The binder covered a largely helical surface of an anti-sigma factor antagonist from Actinospica, where a hydrophobic patch lies beside two arginines. The starting design was a 72-residue minibinder. All structures and binding outcomes here were estimated by computation and have not been measured.

Target sequence: MASMSVASAFDVRIDRSARQTVVRLIGELDLATCEHMRQAVADDALWDAPVVFDLSALKFCDSSGLRELLDLHRRAAARETPLRLAGVSAEVNRVFELTGALQYFDVYPDVAEALADPAQGSDSGSAGKSADSPES

Starting binder: MNIEEMKKEIKIIYKEIKELVKNREDLQVYAEFAEMFYDKMLKPDYTEEEAEKDLKQVQLMREELEKIKANQ

Co-folded model of the target and the binder:
Amino acid sequence: MASMSVASAFDVRIDRSARQTVVRLIGELDLATCEHMRQAVADDALWDAPVVFDLSALKFCDSSGLRELLDLHRRAAARETPLRLAGVSAEVNRVFELTGALQYFDVYPDVAEALADPAQGSDSGSAGKSADSPES
Amino acid sequence: MNIEEMKKEIKIIYKEIKELVKNREDLQVYAEFAEMFYDKMLKPDYTEEEAEKDLKQVQLMREELEKIKANQ
């Protein structure tokens, strides 16, 4: 192939920080793309901090794709690391509904809501409040 | 339906789901989730509210799988 930039049906982008990781899933997660997913998230260091999986750009996820997400849930549980899903689209939500996946995943409307949960946000220190230092 | 009756029904449907997806590798995730619901109901802190939700869920899963089978 003269061009290796032929459009990929699936891509993963990882944004790591000291306190949290956001993994963005883009495109279609199915049998043909599951290996790409597995390789992109293979590094166990991923679980060293709380992880939010941003599914807002995920256009399609079938039962094979959902099995990959279930495997992530199991890996997170084994490391006792919070795992959160954000931005599940209406189209992807159908497979979640049919399997009951919504009962097992911590699902948020968007990444901002997922990051706001105190269980993932460690103390980011905002003690710079002035005169009204509170009773805490 | 009381919690013990609901748990019995969940167990029955779980077994039906496993049979419905037998030899369907693409549908095995249904059996995996059904097993998680079955294992959940065995825990000592399982509540009647959970049982109602889980029973409705496995009934939905069975219904969808039966539709898939009917289209074969």

The binder's helix 2 lay across target L66, L70 and Y104, with R67 and R74 alongside, while helix 3 met target E97 to G100. All mutations were in the binder, and each candidate was built on the running best, initially the starting design.

## Candidate 1

E50S changed a helix 3 glutamate with no steady target contact. When it was introduced, predicted binding held about steady. Serine made no lasting contact either, and was not kept.

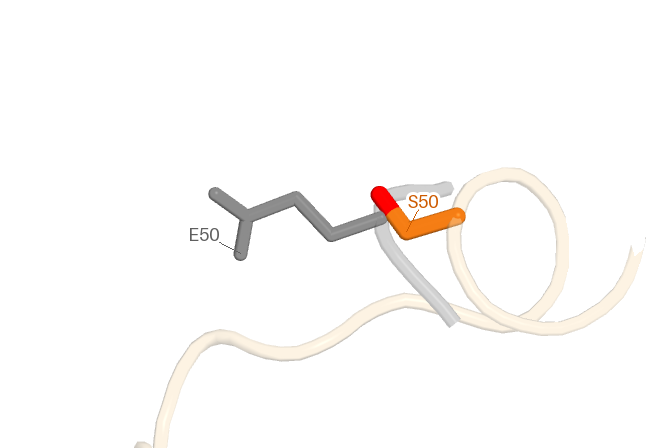
E50S, with no target residue near enough to draw; close-ups show old side chains gray, new ones orange and target residues blue. The close-ups each come from a single predicted structure, whose polar contacts are dashed; only those that persist from model to model count as bonds in the text.

## Candidate 2

L60G + E64D shortened two helix 3 residues that rested against target L98. In this variant, the binder's predicted hold was weaker, and no reliable pose emerged. Both mutations may have uncovered L98, and glycine can also loosen a helix.

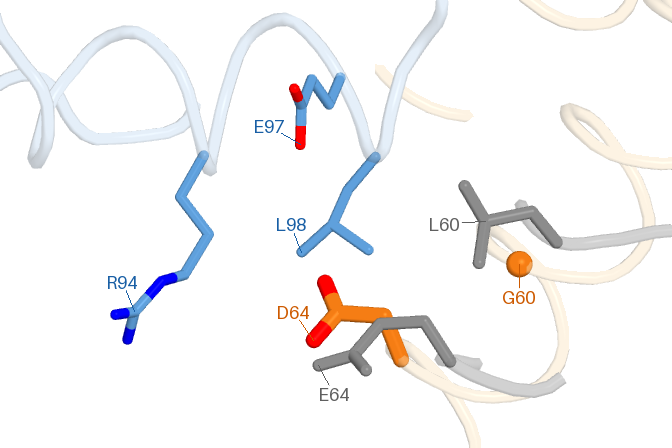
L60G + E64D, with target R94, E97 and L98.

## Candidate 3

N23D + F37T changed a loop asparagine without steady contacts and a helix 2 phenylalanine lying against target G100, Q103 and Y104. Next to the running best, the variant was predicted to bind better, and it took over. D23 stayed clear of the target and T37 only grazed Y104. These contacts did not explain the gain, and neither mutation was tested alone.

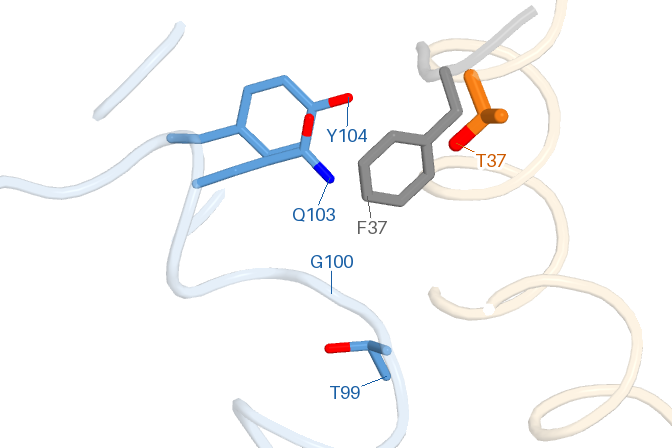
F37T, with target T99, G100, Q103 and Y104.

## Candidate 4

V29A trimmed a helix 2 valine nestled among target S63, L66 and R67. Modelled engagement of the target waned. Alanine still met S63 and R67 but no longer reached L66, suggesting that valine's methyl groups supplied useful hydrophobic contact.

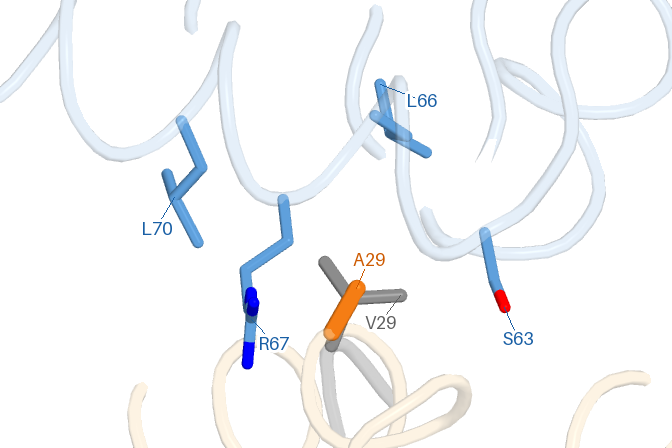
V29A, with target S63, L66, R67 and L70.

## Candidate 5

V29Y + F33H + K40A + E64F changed that valine, the phenylalanine set among target L66, L70, T99, A101 and Y104, a lysine hydrogen-bonded to Q103, and the glutamate against L98. Following these mutations, the complex showed severely impaired predicted binding, with no dependable pose. Tyrosine may have crowded its site, and histidine may have been too polar for the hydrophobic patch.

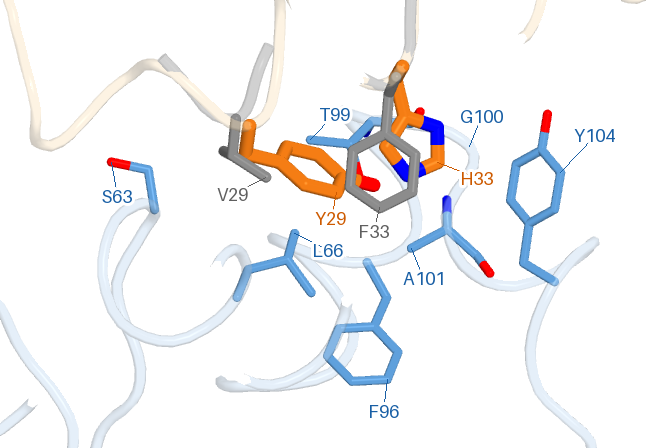
V29Y + F33H laid onto the earlier pose, with target S63, L66, F96, T99, G100, A101 and Y104.

## Candidate 6

Q28E put a negative charge on a helix 2 residue leaning against target R67. When it was introduced, computed binding stayed about level, and it was not kept. E28 formed a salt bridge with R67, but exposed ion pairs compete with water and may add little.

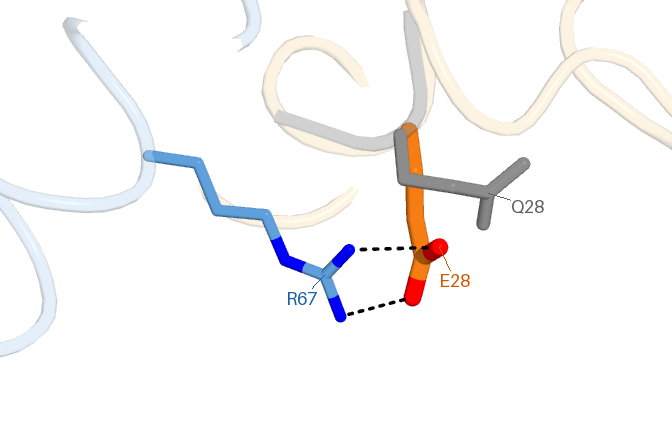
Q28E, with target R67.

## Candidate 7

Y30R + E64R replaced the residues touching target T99 and L98, respectively. The variant's predicted hold was far weaker, and its placement was uncertain. The arginines probably suited this uncharged stretch poorly, and added positive charge facing a site that already carried some.

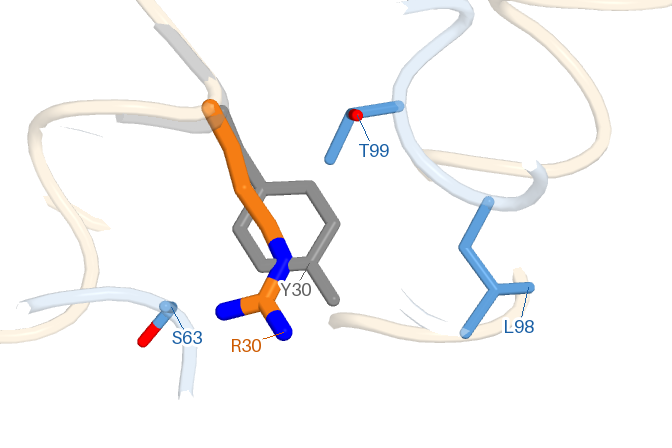
Y30R laid onto the earlier pose, with target S63, L98 and T99.

## Candidate 8

V29H + F33L altered the two residues sharing target L66. Next to the running best, the variant was predicted to bind much worse and found no convincing pose. Histidine is bulkier and more polar than valine, and leucine may not have spanned the patch as the ring did.

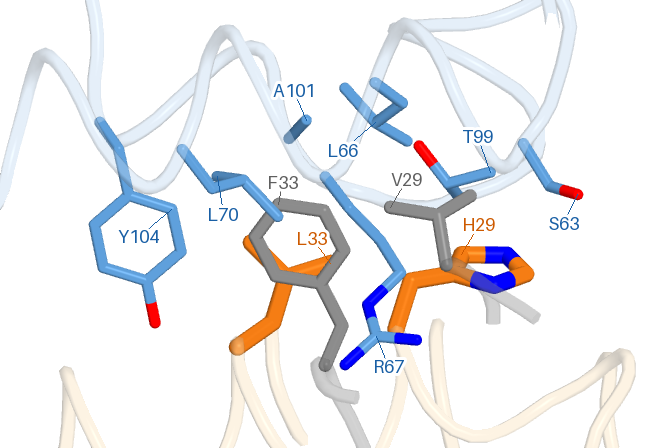
V29H + F33L, with target S63, L66, R67, L70, T99, A101 and Y104.

## Candidate 9

T37H replaced the threonine that only brushed target Y104. Predicted engagement intensified, and this became the running best. H37 lay against G100 and Y104 and hydrogen-bonded to both Y104 and the T99 backbone. A ring with polar atoms likely suited this edge of the patch, restoring contact that phenylalanine had offered while adding hydrogen bonds.

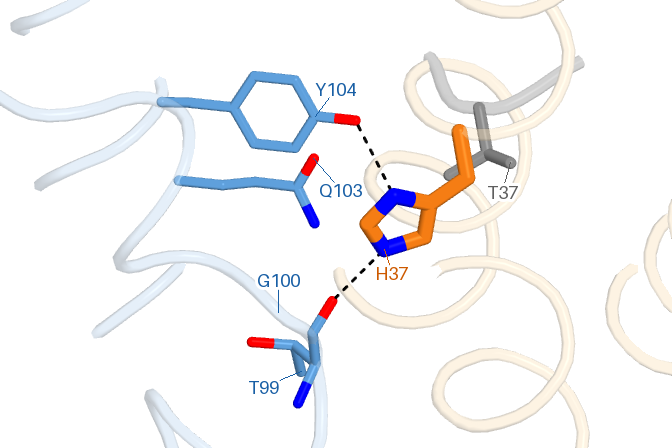
T37H, with target T99, G100, Q103 and Y104.

## Candidate 10

H37K + V58F exchanged that hydrogen-bonding histidine and a helix 3 valine with no steady contact. Following the pair, modelled binding was greatly impaired. K37 merely skimmed target T99, G100, Q103 and Y104, F58 made no lasting contact, and binder Q57 lost touch with G100. Losing the histidine's interactions was the likelier cause, though F58 could have disturbed the binder's fold.

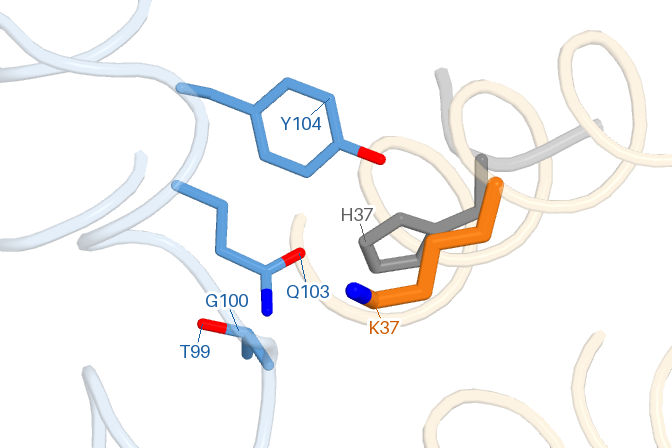
H37K, with target T99, G100, Q103 and Y104.

## Candidate 11

Q28Y + V29W + E32L + Q57R changed Q28 beside target R67, V29 over L66, E32, which touched L70 and paired with R67 and R74, and Q57, which met T99, G100 and the E97 backbone. When they were introduced, predicted binding declined steeply, leaving no trustworthy pose. Tryptophan's bulk and the removal of E32's charge were both plausible causes.

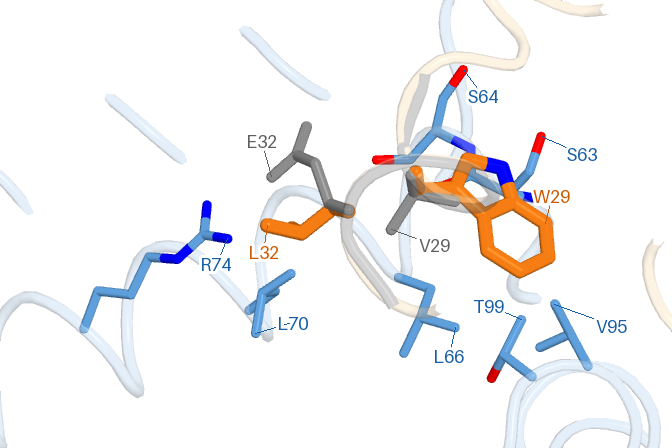
V29W + E32L laid onto the earlier pose, with target S63, S64, L66, L70, R74, V95 and T99.

## Candidate 12

D39N neutralized a helix 2 aspartate with no steady target contact. The variant's predicted hold was essentially unchanged. Asparagine also stayed out of the interface and was not carried forward.

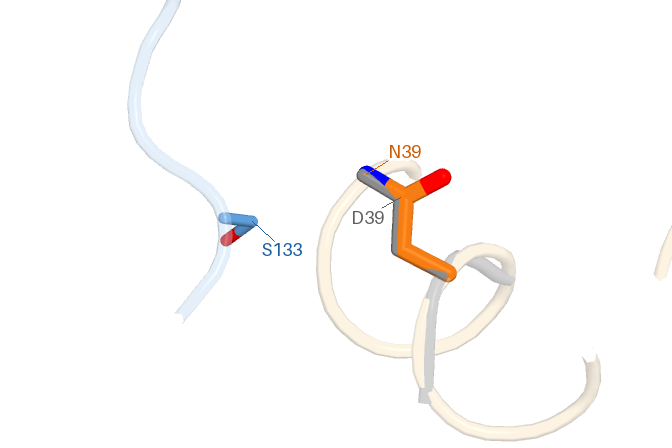
D39N, with the old binder laid onto the new pose and target S133 drawn.

## Candidate 13

F33Y + M36L + D54H + E64D changed the central phenylalanine, a methionine against target L70 and Y104, an aspartate grazing Q103, and the glutamate beside L98. Next to the running best, the variant was predicted to bind far worse, without a reliable pose. Burying a hydroxyl or stiffening residue 36 with a branched side chain may have spoiled the fit.

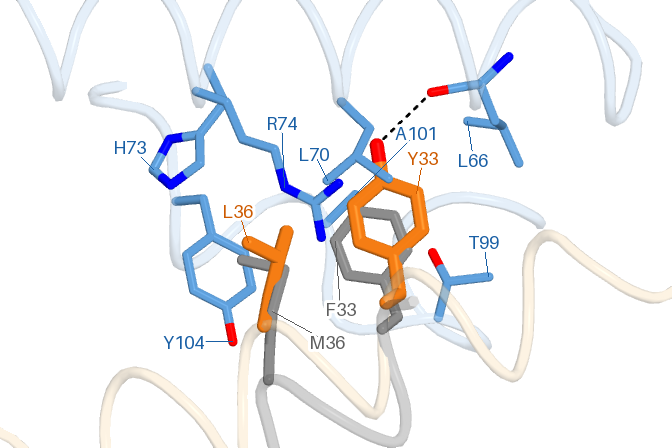
F33Y + M36L, with target L66, L70, H73, R74, T99, A101 and Y104.

## Candidate 14

Y30E + E32H replaced the tyrosine against target S63 and T99 and the glutamate bridging R67 and R74. Computed engagement waned sharply, and the pose became uncertain. Giving up an aromatic surface, an acid between the arginines, or both probably accounted for it.

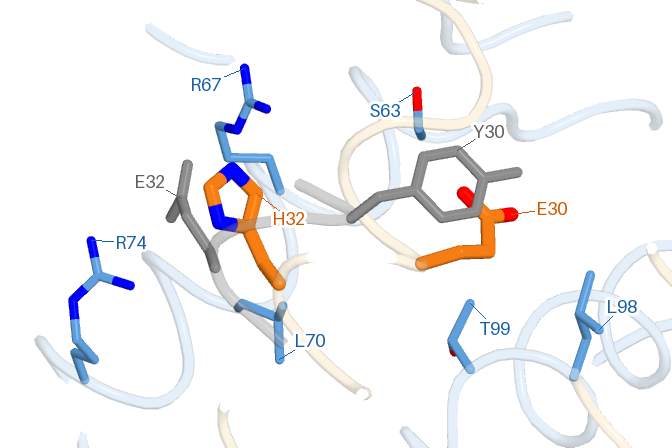
Y30E + E32H, with target S63, R67, L70, R74, L98 and T99.

## Candidate 15

L27V + K40R + K53Y + Q57E changed L27, which brushed target S63, K40 and K53, which respectively hydrogen-bonded to and grazed Q103, and Q57 beside E97, T99 and G100. Following these mutations, predicted binding was heavily impaired, with no credible pose. E57 may have been repelled by target E97, and could not donate glutamine's hydrogen bond to that backbone, but no mutation was isolated.

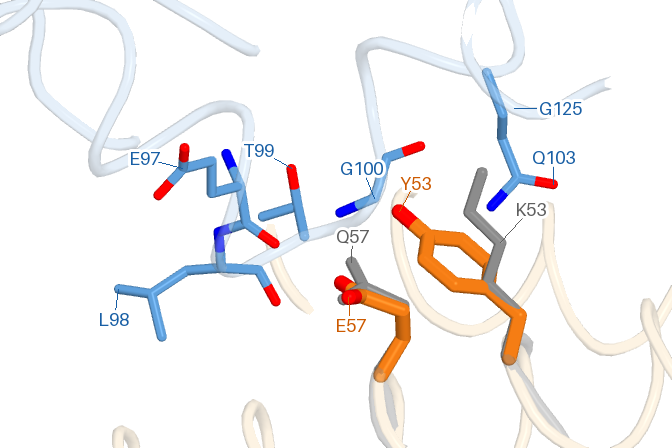
K53Y + Q57E laid onto the earlier pose, with target E97, L98, T99, G100, Q103 and G125.

## Candidate 16

K11E + E16Q + M41S + Q57T changed three residues without steady contacts, in helices 1 and 2, plus the glutamine at target E97, T99 and G100. When they were introduced, predicted binding improved, giving a new running best. T57 touched only T99, and the other three remained off the interface. The contacts offered no explanation, so the gain belonged to the set as a whole.

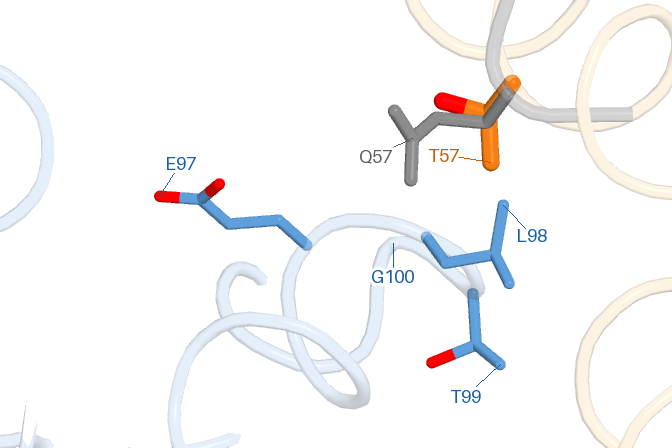
Q57T, with target E97, L98, T99 and G100.

## The final design

Candidate 16 was the overall best, carrying K11E + E16Q + N23D + F37H + M41S + Q57T relative to the start. It was predicted to bind far better than the starting design, with a confidently modelled interface.

Final binder: MNIEEMKKEIEIIYKQIKELVKDREDLQVYAEFAEMHYDKSLKPDYTEEEAEKDLKTVQLMREELEKIKANQ

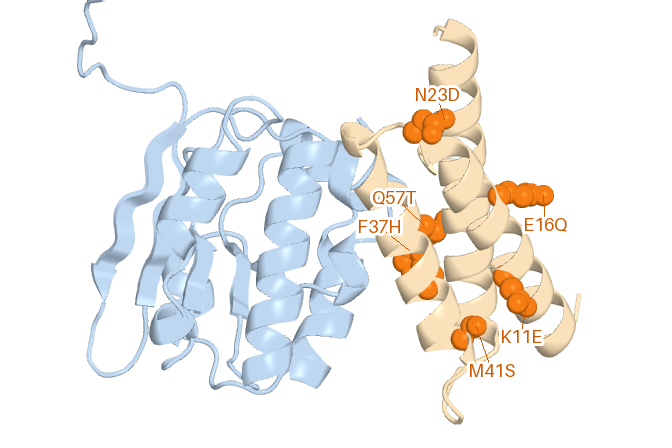
The final complex, with the target pale blue, the binder pale orange and side chains that differ from the start as orange spheres.

## What the target wanted

The predictions favored a hydrophobic face on binder helix 2: a compact valine at 29 reaching target L66, with F33 and M36 covering L70 and Y104. At 37 they favored histidine, a ring able to hydrogen-bond to target T99 and Y104. Around this core, the best design kept acidic E32 at target R67 and R74, aromatic Y30 and helix 3's T57, M61 and E64 along L98 and T99, and polar K40 and D54 at Q103. Only positions 29 and 37 among these were tested singly, so the other preferences were less certain.

The predictions argued against shrinking V29 and, from combined mutations only, against enlarging it, making F33 smaller or more polar, removing E32's charge, shortening L60 and E64, or placing charges at 30, 37 or 57. An extra salt bridge to target R67 brought no clear predicted benefit.